Scientist: The target is an ASCH domain-containing protein from the TACK group: MQKKLKFKGKYKEALISGRKKTTLRLSTELKPGDIVILEAGEEELGEAVIERVLDIRIEELTDKHAAEDGFSSKAELLRELKSIYGSSVLREGTRLKLIKFELRKGEVGEK

The starting binder is a nanobody, numbered sequentially along its chain: QVQLQESGGGLVQAGGSLRLSCTASGRTSSIEAMGWFRQAPGKDREFVAAIRLSSGSTDNAGSVKGRFTISRDNAKNTVYLQMNSLKPEDTAVYYCAADRSTDPGIAGLIDYWGQGTQVTVSS

Co-folded model of the target and the binder:
């Protein structure tokens, strides 16, 4: 069964444009090389390849991580993470999985 | 097309324990993960714990790590949340969640919700 990587609908444009090319999750079974279906707001966007899965601690996040995650700043990224996981996620030492993916955009037909 | 039924909520003294249960019914074959969220009055709904039904791997929010344990009985389509060492700040409505994705920690992405069960921890 092909796994899905789901996103809130508000991220659809950022995902399609490539501005959002990472996601931060508490854990994942995804591995580099996996092919997933990206879904935003119940709309399938297409297939993506998982490029990297990295362990990262909350205090290691930077503005660059935020930009690749589709946010204008680290502060905005942390606000979203708090909204999703509650304030305990902001505690120093909290571990997250940084998942980097590449959506197959602009392609029509088979590979 | 999936229904979730919680049970086991109630009133308990600080330091006590409760066990929540959630049974899934309907078209359950697509469910990859189940878990629990909670919402205290005036606060956002927050993740508590989840379990992946095929692998059995689990996640817990930092605020409940070491105190709450999620487990499953796939034959009964049921997950359990064992809550130990309860604190007044654990007081909330606890919602069962089920999802078609193996990454169930994001409330806005959950496919199915239960009606919730009240847990009240008195000091």

Colleague: The structures and binding effects, however plausible, are computed rather than measured.

Scientist: The first candidate makes two replacements in the binder's CDR3 loop, D103→S and I106→V. The starting design has no reliable placement on the target, so neither old residue has known partners. Tell me whether the pair affects binding.

Colleague: It seems to: predicted binding weakens. A negative charge goes and a hydrophobic side chain shortens, but this candidate cannot be placed reliably either, so no contact explains the loss. The starting design remains the template, meaning the best design so far, on which each candidate is built.

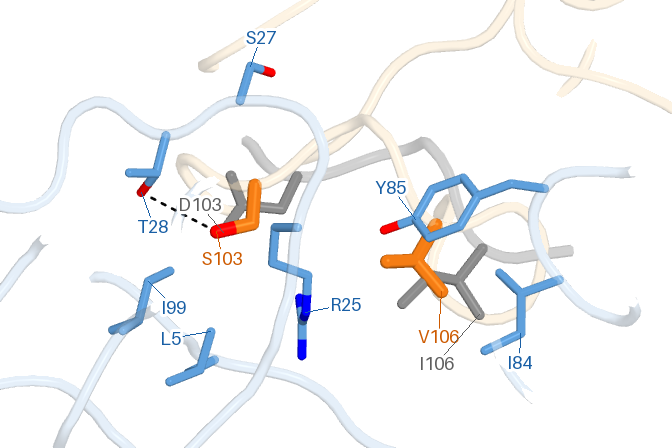
D103→S and I106→V near target R25, I84 and Y85, with old side chains gray, new ones orange and target residues blue. In every panel, a dashed line is a polar contact in that particular model; the text follows the consensus of the predictions, so the two can differ.

Scientist: Next come R52→N in CDR2 and G105→S in CDR3, again with no established contacts. Is this a worse binder than the template?

Colleague: Yes, it is predicted to bind worse. Its position on the target is uncertain, and this pair alone cannot tell us which replacement matters.

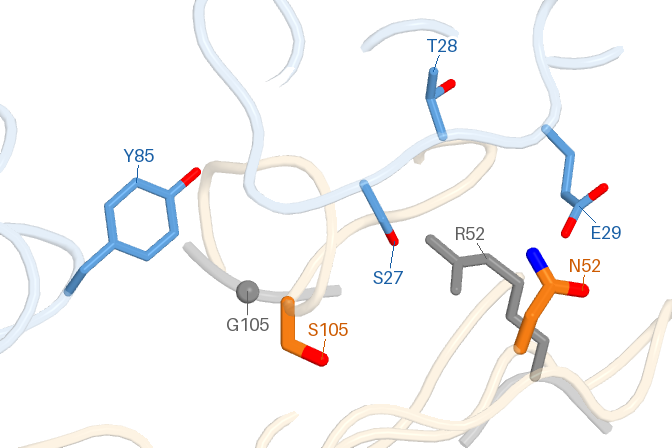
R52→N and G105→S with target S27, T28, E29 and Y85.

Scientist: Would R52→N by itself bind better or worse than the template?

Colleague: Worse, by prediction. Trading the long, positive arginine for a short, neutral amide is therefore costly on its own. Reach or charge could matter, though there is no dependable structure to say which.

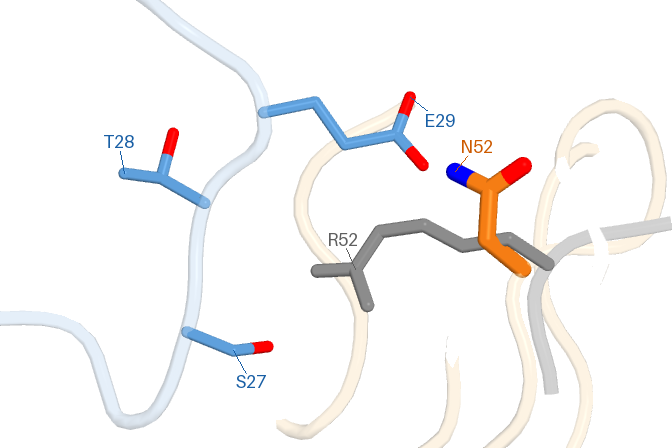
R52→N beside target S27, T28 and E29.

Scientist: If the binder carried R52→L and S57→A, both in CDR2, would its binding get stronger?

Colleague: No, it is expected to weaken instead. Both replacements remove side chains that can form hydrogen bonds, which might suggest that this loop needs polar groups, but its contacts remain unresolved.

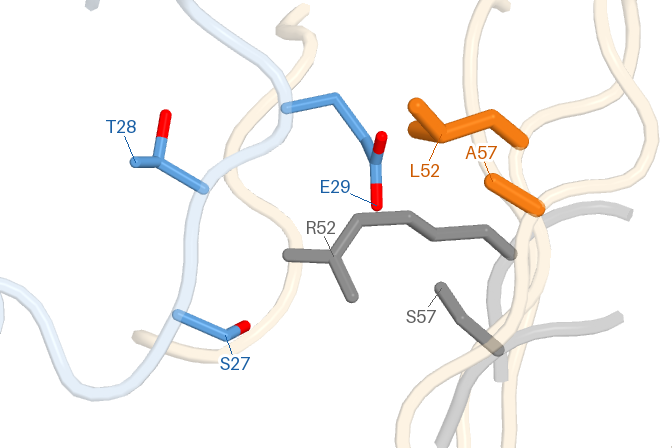
R52→L and S57→A beside target S27, T28 and E29.

Scientist: D103→R reverses a charge in CDR3. Give me a verdict: tighter, looser or the same?

Colleague: Looser, as modelled. Here position 103 changes alone, so aspartate is preferred to arginine there. With no trustworthy arrangement of the complex, I cannot point to a partner that accounts for it.

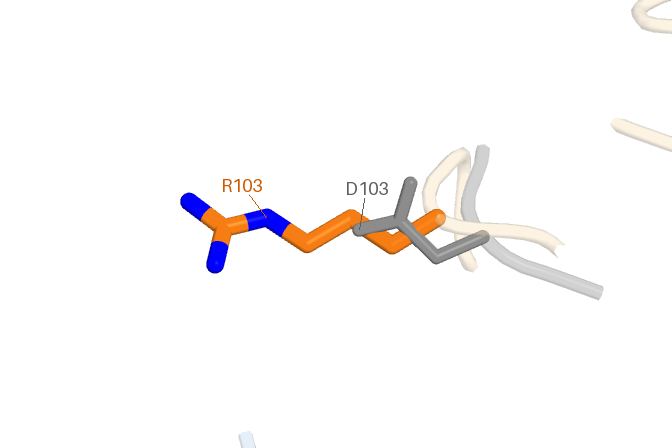
D103→R, with the old binder laid onto the new pose and no target residue close enough to draw.

Scientist: D111→Q turns another CDR3 acid into a neutral amide. Does that disrupt association with the target?

Colleague: Yes, predicted association is weaker. Negative charge on this loop may suit a target so rich in lysine and arginine, but that is an inference from chemistry, as the binding geometry is still unsettled.

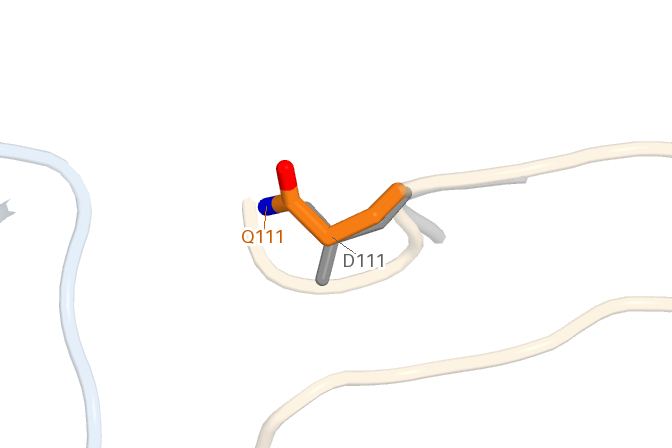
D111→Q, with the old binder overlaid on the new pose and no target residue within drawing range.

Scientist: Now take E32→A in CDR1 with G105→M in CDR3, where the old contacts are also unknown. Tell me whether they affect binding.

Colleague: They don't appear to; the prediction is about the same, and the template stays. Both could be harmless, or one could offset the other. There are no reliable contacts to help decide.

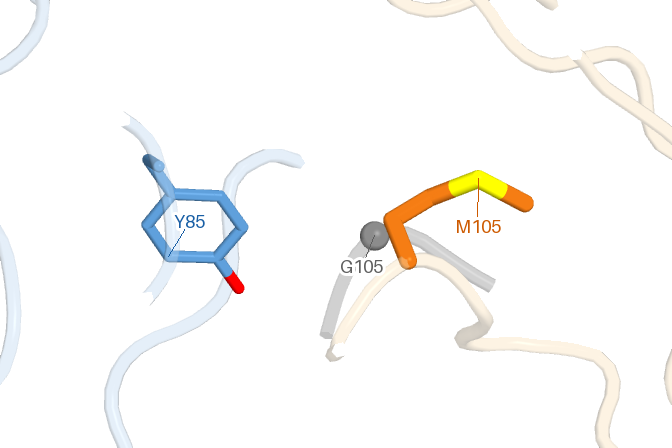
G105→M near target Y85.

Scientist: G105→T alone gives that same glycine position a small, branched side chain. Is the binder worse than the template afterward?

Colleague: No, it is predicted to bind better, and it now has a well-defined placement, with T105 resting against target L26. Threonine offers a methyl group for packing and restricts the backbone more than glycine does, and either could help settle the loop. This becomes the template.

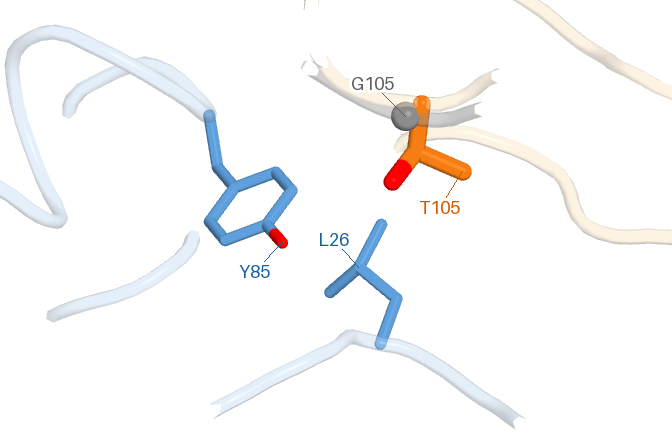
G105→T with target L26 and Y85.

Scientist: In this template, D59 of CDR2 hydrogen-bonds to target S27. Would the D59→F variant bind better or worse?

Colleague: Better, according to the prediction. F59 gives up the hydrogen bond and lies against both L26 and S27 of the target. Covering a leucine with an aromatic ring is probably worth more than a surface hydrogen bond that competes with water. F59 is carried forward.

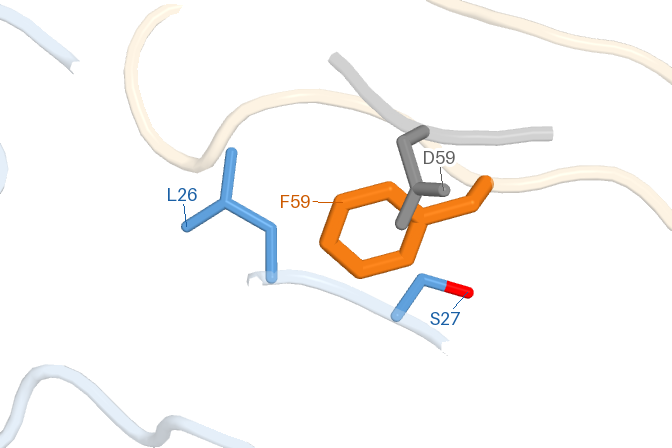
D59→F beside target L26 and S27.

Scientist: In CDR3, T105 touches target L26, while G108 has no lasting contact. If the binder carried T105→S and G108→E, would binding get stronger?

Colleague: Yes, it is predicted to get much stronger. E108 lies along target K8 and forms a salt bridge with it, while S105 only grazes target L26 and Y85. Binder R52 also gains a hydrogen bond to the backbone of target S27. The new charge pair is a plausible contributor, but the replacements arrive together, so neither can take the credit. Both enter the template.

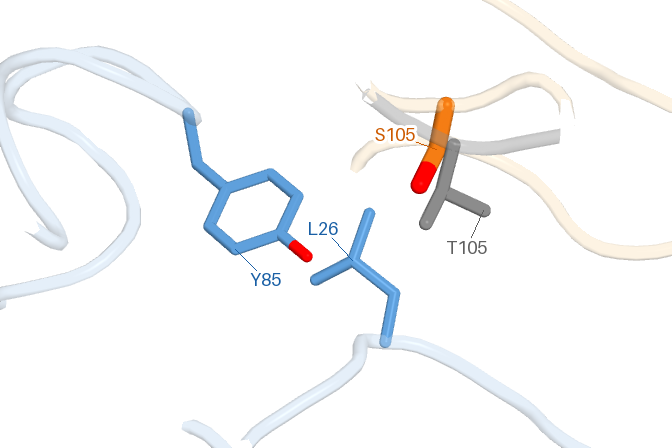
T105→S with target L26 and Y85.

Scientist: F59→D puts aspartate back where the ring covers target L26 and S27. Is binding tighter, looser or the same?

Colleague: Far looser, as computed. D59 hydrogen-bonds to target S27 again and binder D103 comes against target R25, but binder R52 loses its bond to the S27 backbone. Phenylalanine has now beaten aspartate in two backgrounds, perhaps because it both covers L26 and steadies the rest of CDR2. F59 stays.

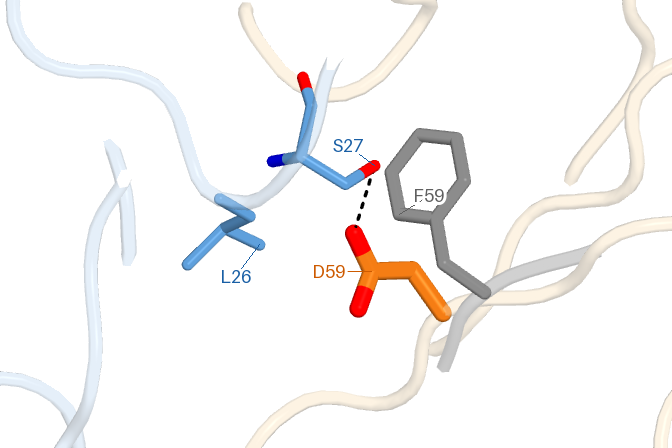
F59→D beside target L26 and S27.

Scientist: Binder S105 brushes target L26 and Y85. L109, also in CDR3, makes a backbone hydrogen bond to target K6 and nestles against K6, F7 and K8. Do S105→P and L109→Y disrupt association?

Colleague: Yes, predicted association is severely disrupted, and the binder no longer has a dependable placement. Proline may bend the loop unfavorably, or tyrosine may be too bulky against the target strand. The two effects cannot be separated, and neither replacement is kept.

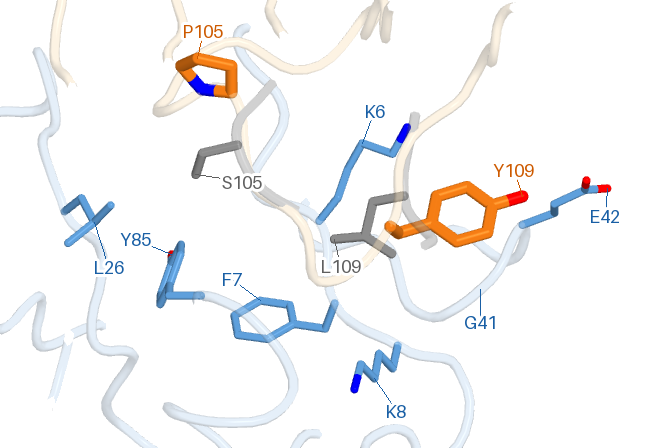
S105→P and L109→Y with target K6, F7, K8, L26 and Y85.

Scientist: In CDR3, D99 forms a salt bridge with target K6, and S101 leans on the same lysine. Tell me whether D99→T with S101→G affects binding.

Colleague: It seems to: predicted binding improves, even though that salt bridge goes. T99 only skims target K6, and G101 skims K4 and K6. The gains are elsewhere: binder T102 now meets target K3 and forms a backbone-to-backbone hydrogen bond with K4, while binder R52 closes against target S27. The pair may let CDR3 line up more closely with the target strand. Both join the template.

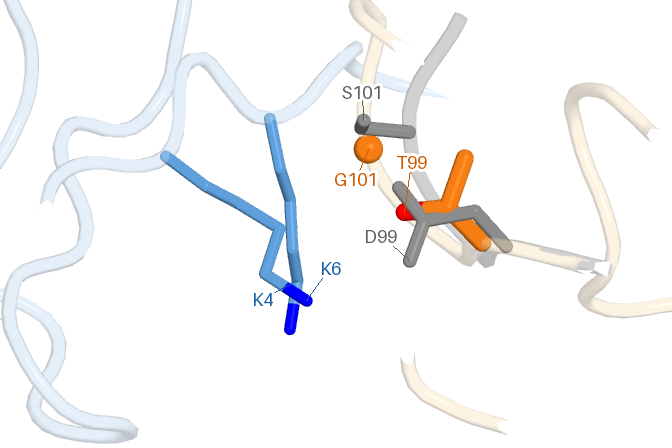
D99→T and S101→G near target K4 and K6.

Scientist: E32 in CDR1 has a salt bridge with target K3. Is the binder worse than the template after E32→L?

Colleague: Yes, it binds worse in the prediction. L32 finds no steady partner on the target. Leucine cannot pair with the lysine's charge, so the lost salt bridge is the likely cause, and E32 is retained.

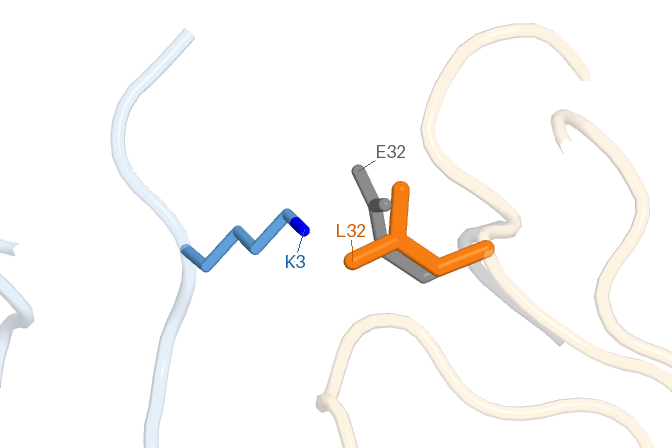
E32→L near target K3.

Scientist: In CDR3, D103 lies against target R25 and forms a salt bridge with it, while I106 fits against target R25, I84 and Y85. Would a variant with D103→H and I106→L bind better or worse?

Colleague: Much worse, by prediction, and its position becomes uncertain. Histidine lacks the negative charge that complements arginine, and leucine, though the same size as isoleucine, branches differently and may fit the patch less well. Either or both could be responsible. The template is unchanged.

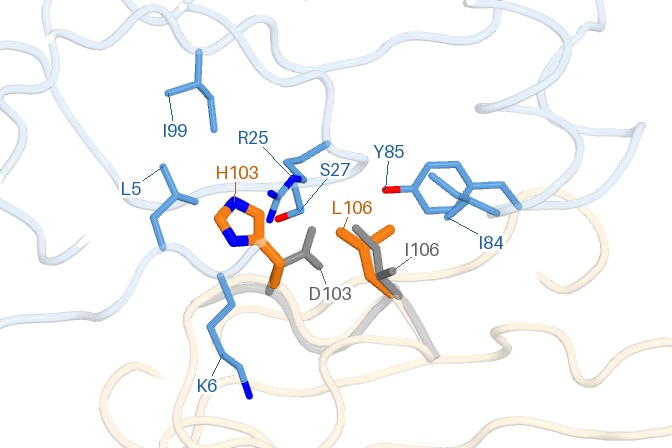
D103→H and I106→L, laid onto the earlier design's pose, near target R25, I84 and Y85.

Scientist: Binder T99 makes only glancing contact with target K6. If the binder carried T99→L, would binding get stronger?

Colleague: No, it is expected to weaken sharply. L99 still hardly reaches K6, but the binder shifts, and its L109 loses the backbone hydrogen bond to that lysine. Binder R100 no longer sits near the like charge of target K4, yet any relief is evidently too small. The larger side chain may distort the loop, so even a position with little contact can matter. T99 stays.

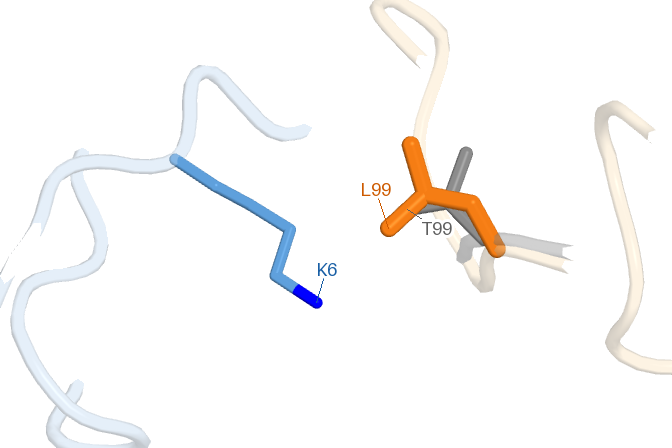
T99→L near target K6.

Scientist: In CDR2, R52 hydrogen-bonds to target S27, including its backbone, and stretches along S27, T28 and E29. F59 covers target L26 and S27. What is the verdict on R52→K with F59→L: tighter, looser or the same?

Colleague: Looser, as modelled. K52 touches only target E29, L59 touches only S27, and the binder's framework residue F47 loses contact with target L26. Keeping a positive charge and a hydrophobic side chain is apparently not enough. Arginine's several hydrogen-bond donors and the broad ring may each matter, though this pair does not isolate them. Neither replacement is adopted.

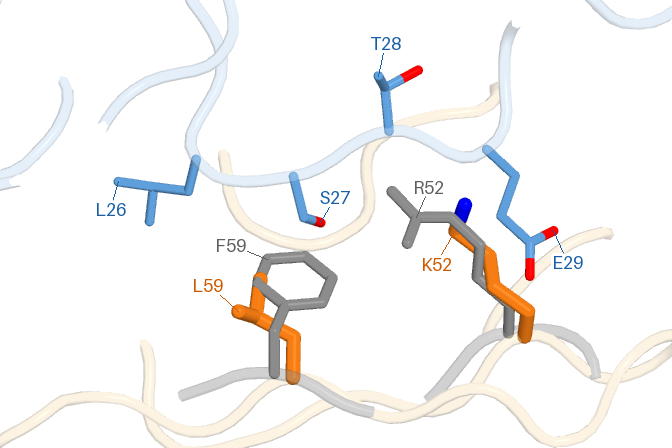
R52→K and F59→L with target L26, S27, T28 and E29.

Scientist: D103→Y changes only the CDR3 aspartate that lies against target R25 and pairs with its charge. Does it disrupt association?

Colleague: Yes, predicted association suffers greatly, and no reliable placement remains. Tyrosine removes the charge and adds bulk. Serine, arginine and histidine at this position also appeared in weaker candidates, two of them with a second replacement, which fits a preference for a small acid facing R25. D103 stays.

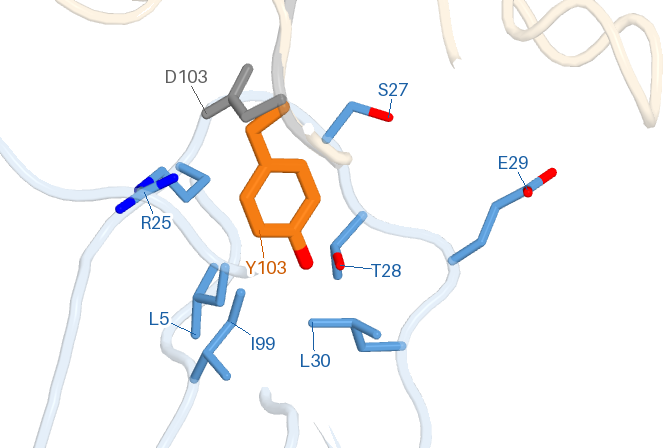
D103→Y, laid onto the earlier design's pose, with target L5, R25, S27 and L30 among the residues drawn.

Scientist: Binder F59 sits over target L26 and S27, and binder S105 lightly touches L26 and Y85. Tell me whether F59→Y with S105→I affects binding.

Colleague: It doesn't appear to; predicted binding is about the same. Y59 keeps both of the ring's partners, and I105 packs more fully against target L26 and Y85. However, binder F47 loses its packing against L26, as does R52 against S27. The gains and losses may cancel, and the template stands.

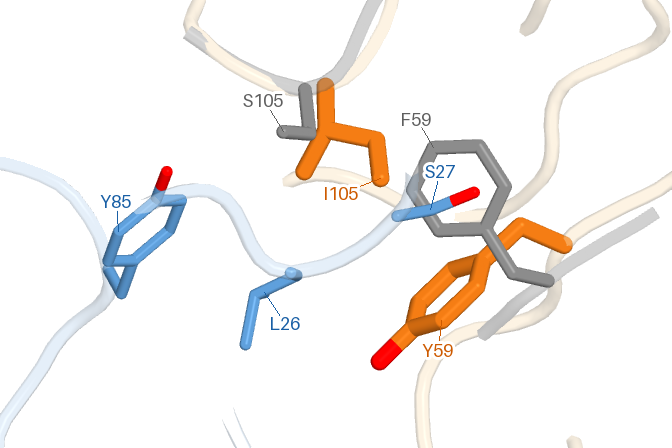
F59→Y and S105→I with target L26, S27 and Y85.

Scientist: Which design is best overall?

Colleague: The current template, which is predicted to bind far better than the start and has a confidently modelled interface. Relative to the start, it carries D59→F, D99→T, S101→G, G105→S and G108→E.

Its sequence is: QVQLQESGGGLVQAGGSLRLSCTASGRTSSIEAMGWFRQAPGKDREFVAAIRLSSGSTFNAGSVKGRFTISRDNAKNTVYLQMNSLKPEDTAVYYCAATRGTDPSIAELIDYWGQGTQVTVSS

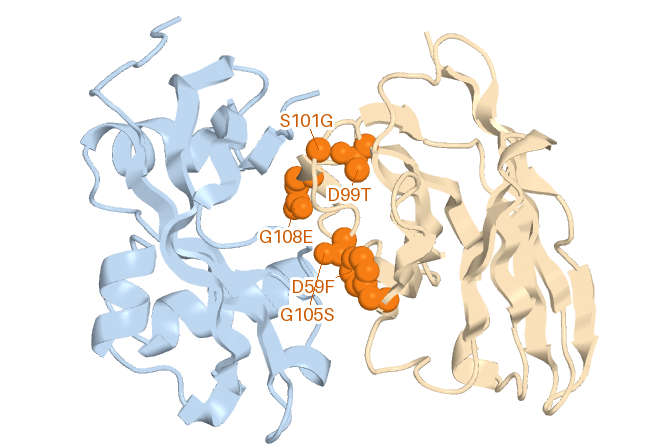
The whole final complex, with the target pale blue, the binder pale orange and side chains that differ from the start as orange spheres.

Scientist: So what does this target want from a binder?

Colleague: The predictions favor well-placed acids facing its basic residues: binder E32 with target K3, D103 with R25, E108 with K8 and D111 with K6. Single replacements support positions 32, 103 and 111, while E108 arrives only as part of a pair. Binder R100 bridges to target E39, although it lies near the like charges of K4 and K6.

They also favor a CDR3 that follows the target's strand, with backbone hydrogen bonds from binder T102 to target K4 and from L109 to K6. Small residues at 99 and 101 seem to serve this better than the original pair with its extra salt bridge. Aliphatic side chains supply packing, binder I106 against target R25, I84 and Y85, and L109 against K6, F7 and K8.

At the target loop from L26 to E29, the favored binder has arginine at 52 to hydrogen-bond to S27, serines at 55 and 57 to bond to E29, and an aromatic ring at 59 to cover L26 alongside F47. Binder position 105 looks more tolerant, with threonine, serine and isoleucine all appearing in well-placed designs.

The predictions argue against removing the paired acids, shortening R52, giving up the ring at 59 or putting a bulky leucine at 99. Proline at 105 together with tyrosine at 109 is also disfavored, and even conservative replacements of I106 deserve caution, though they appear only alongside changes to D103.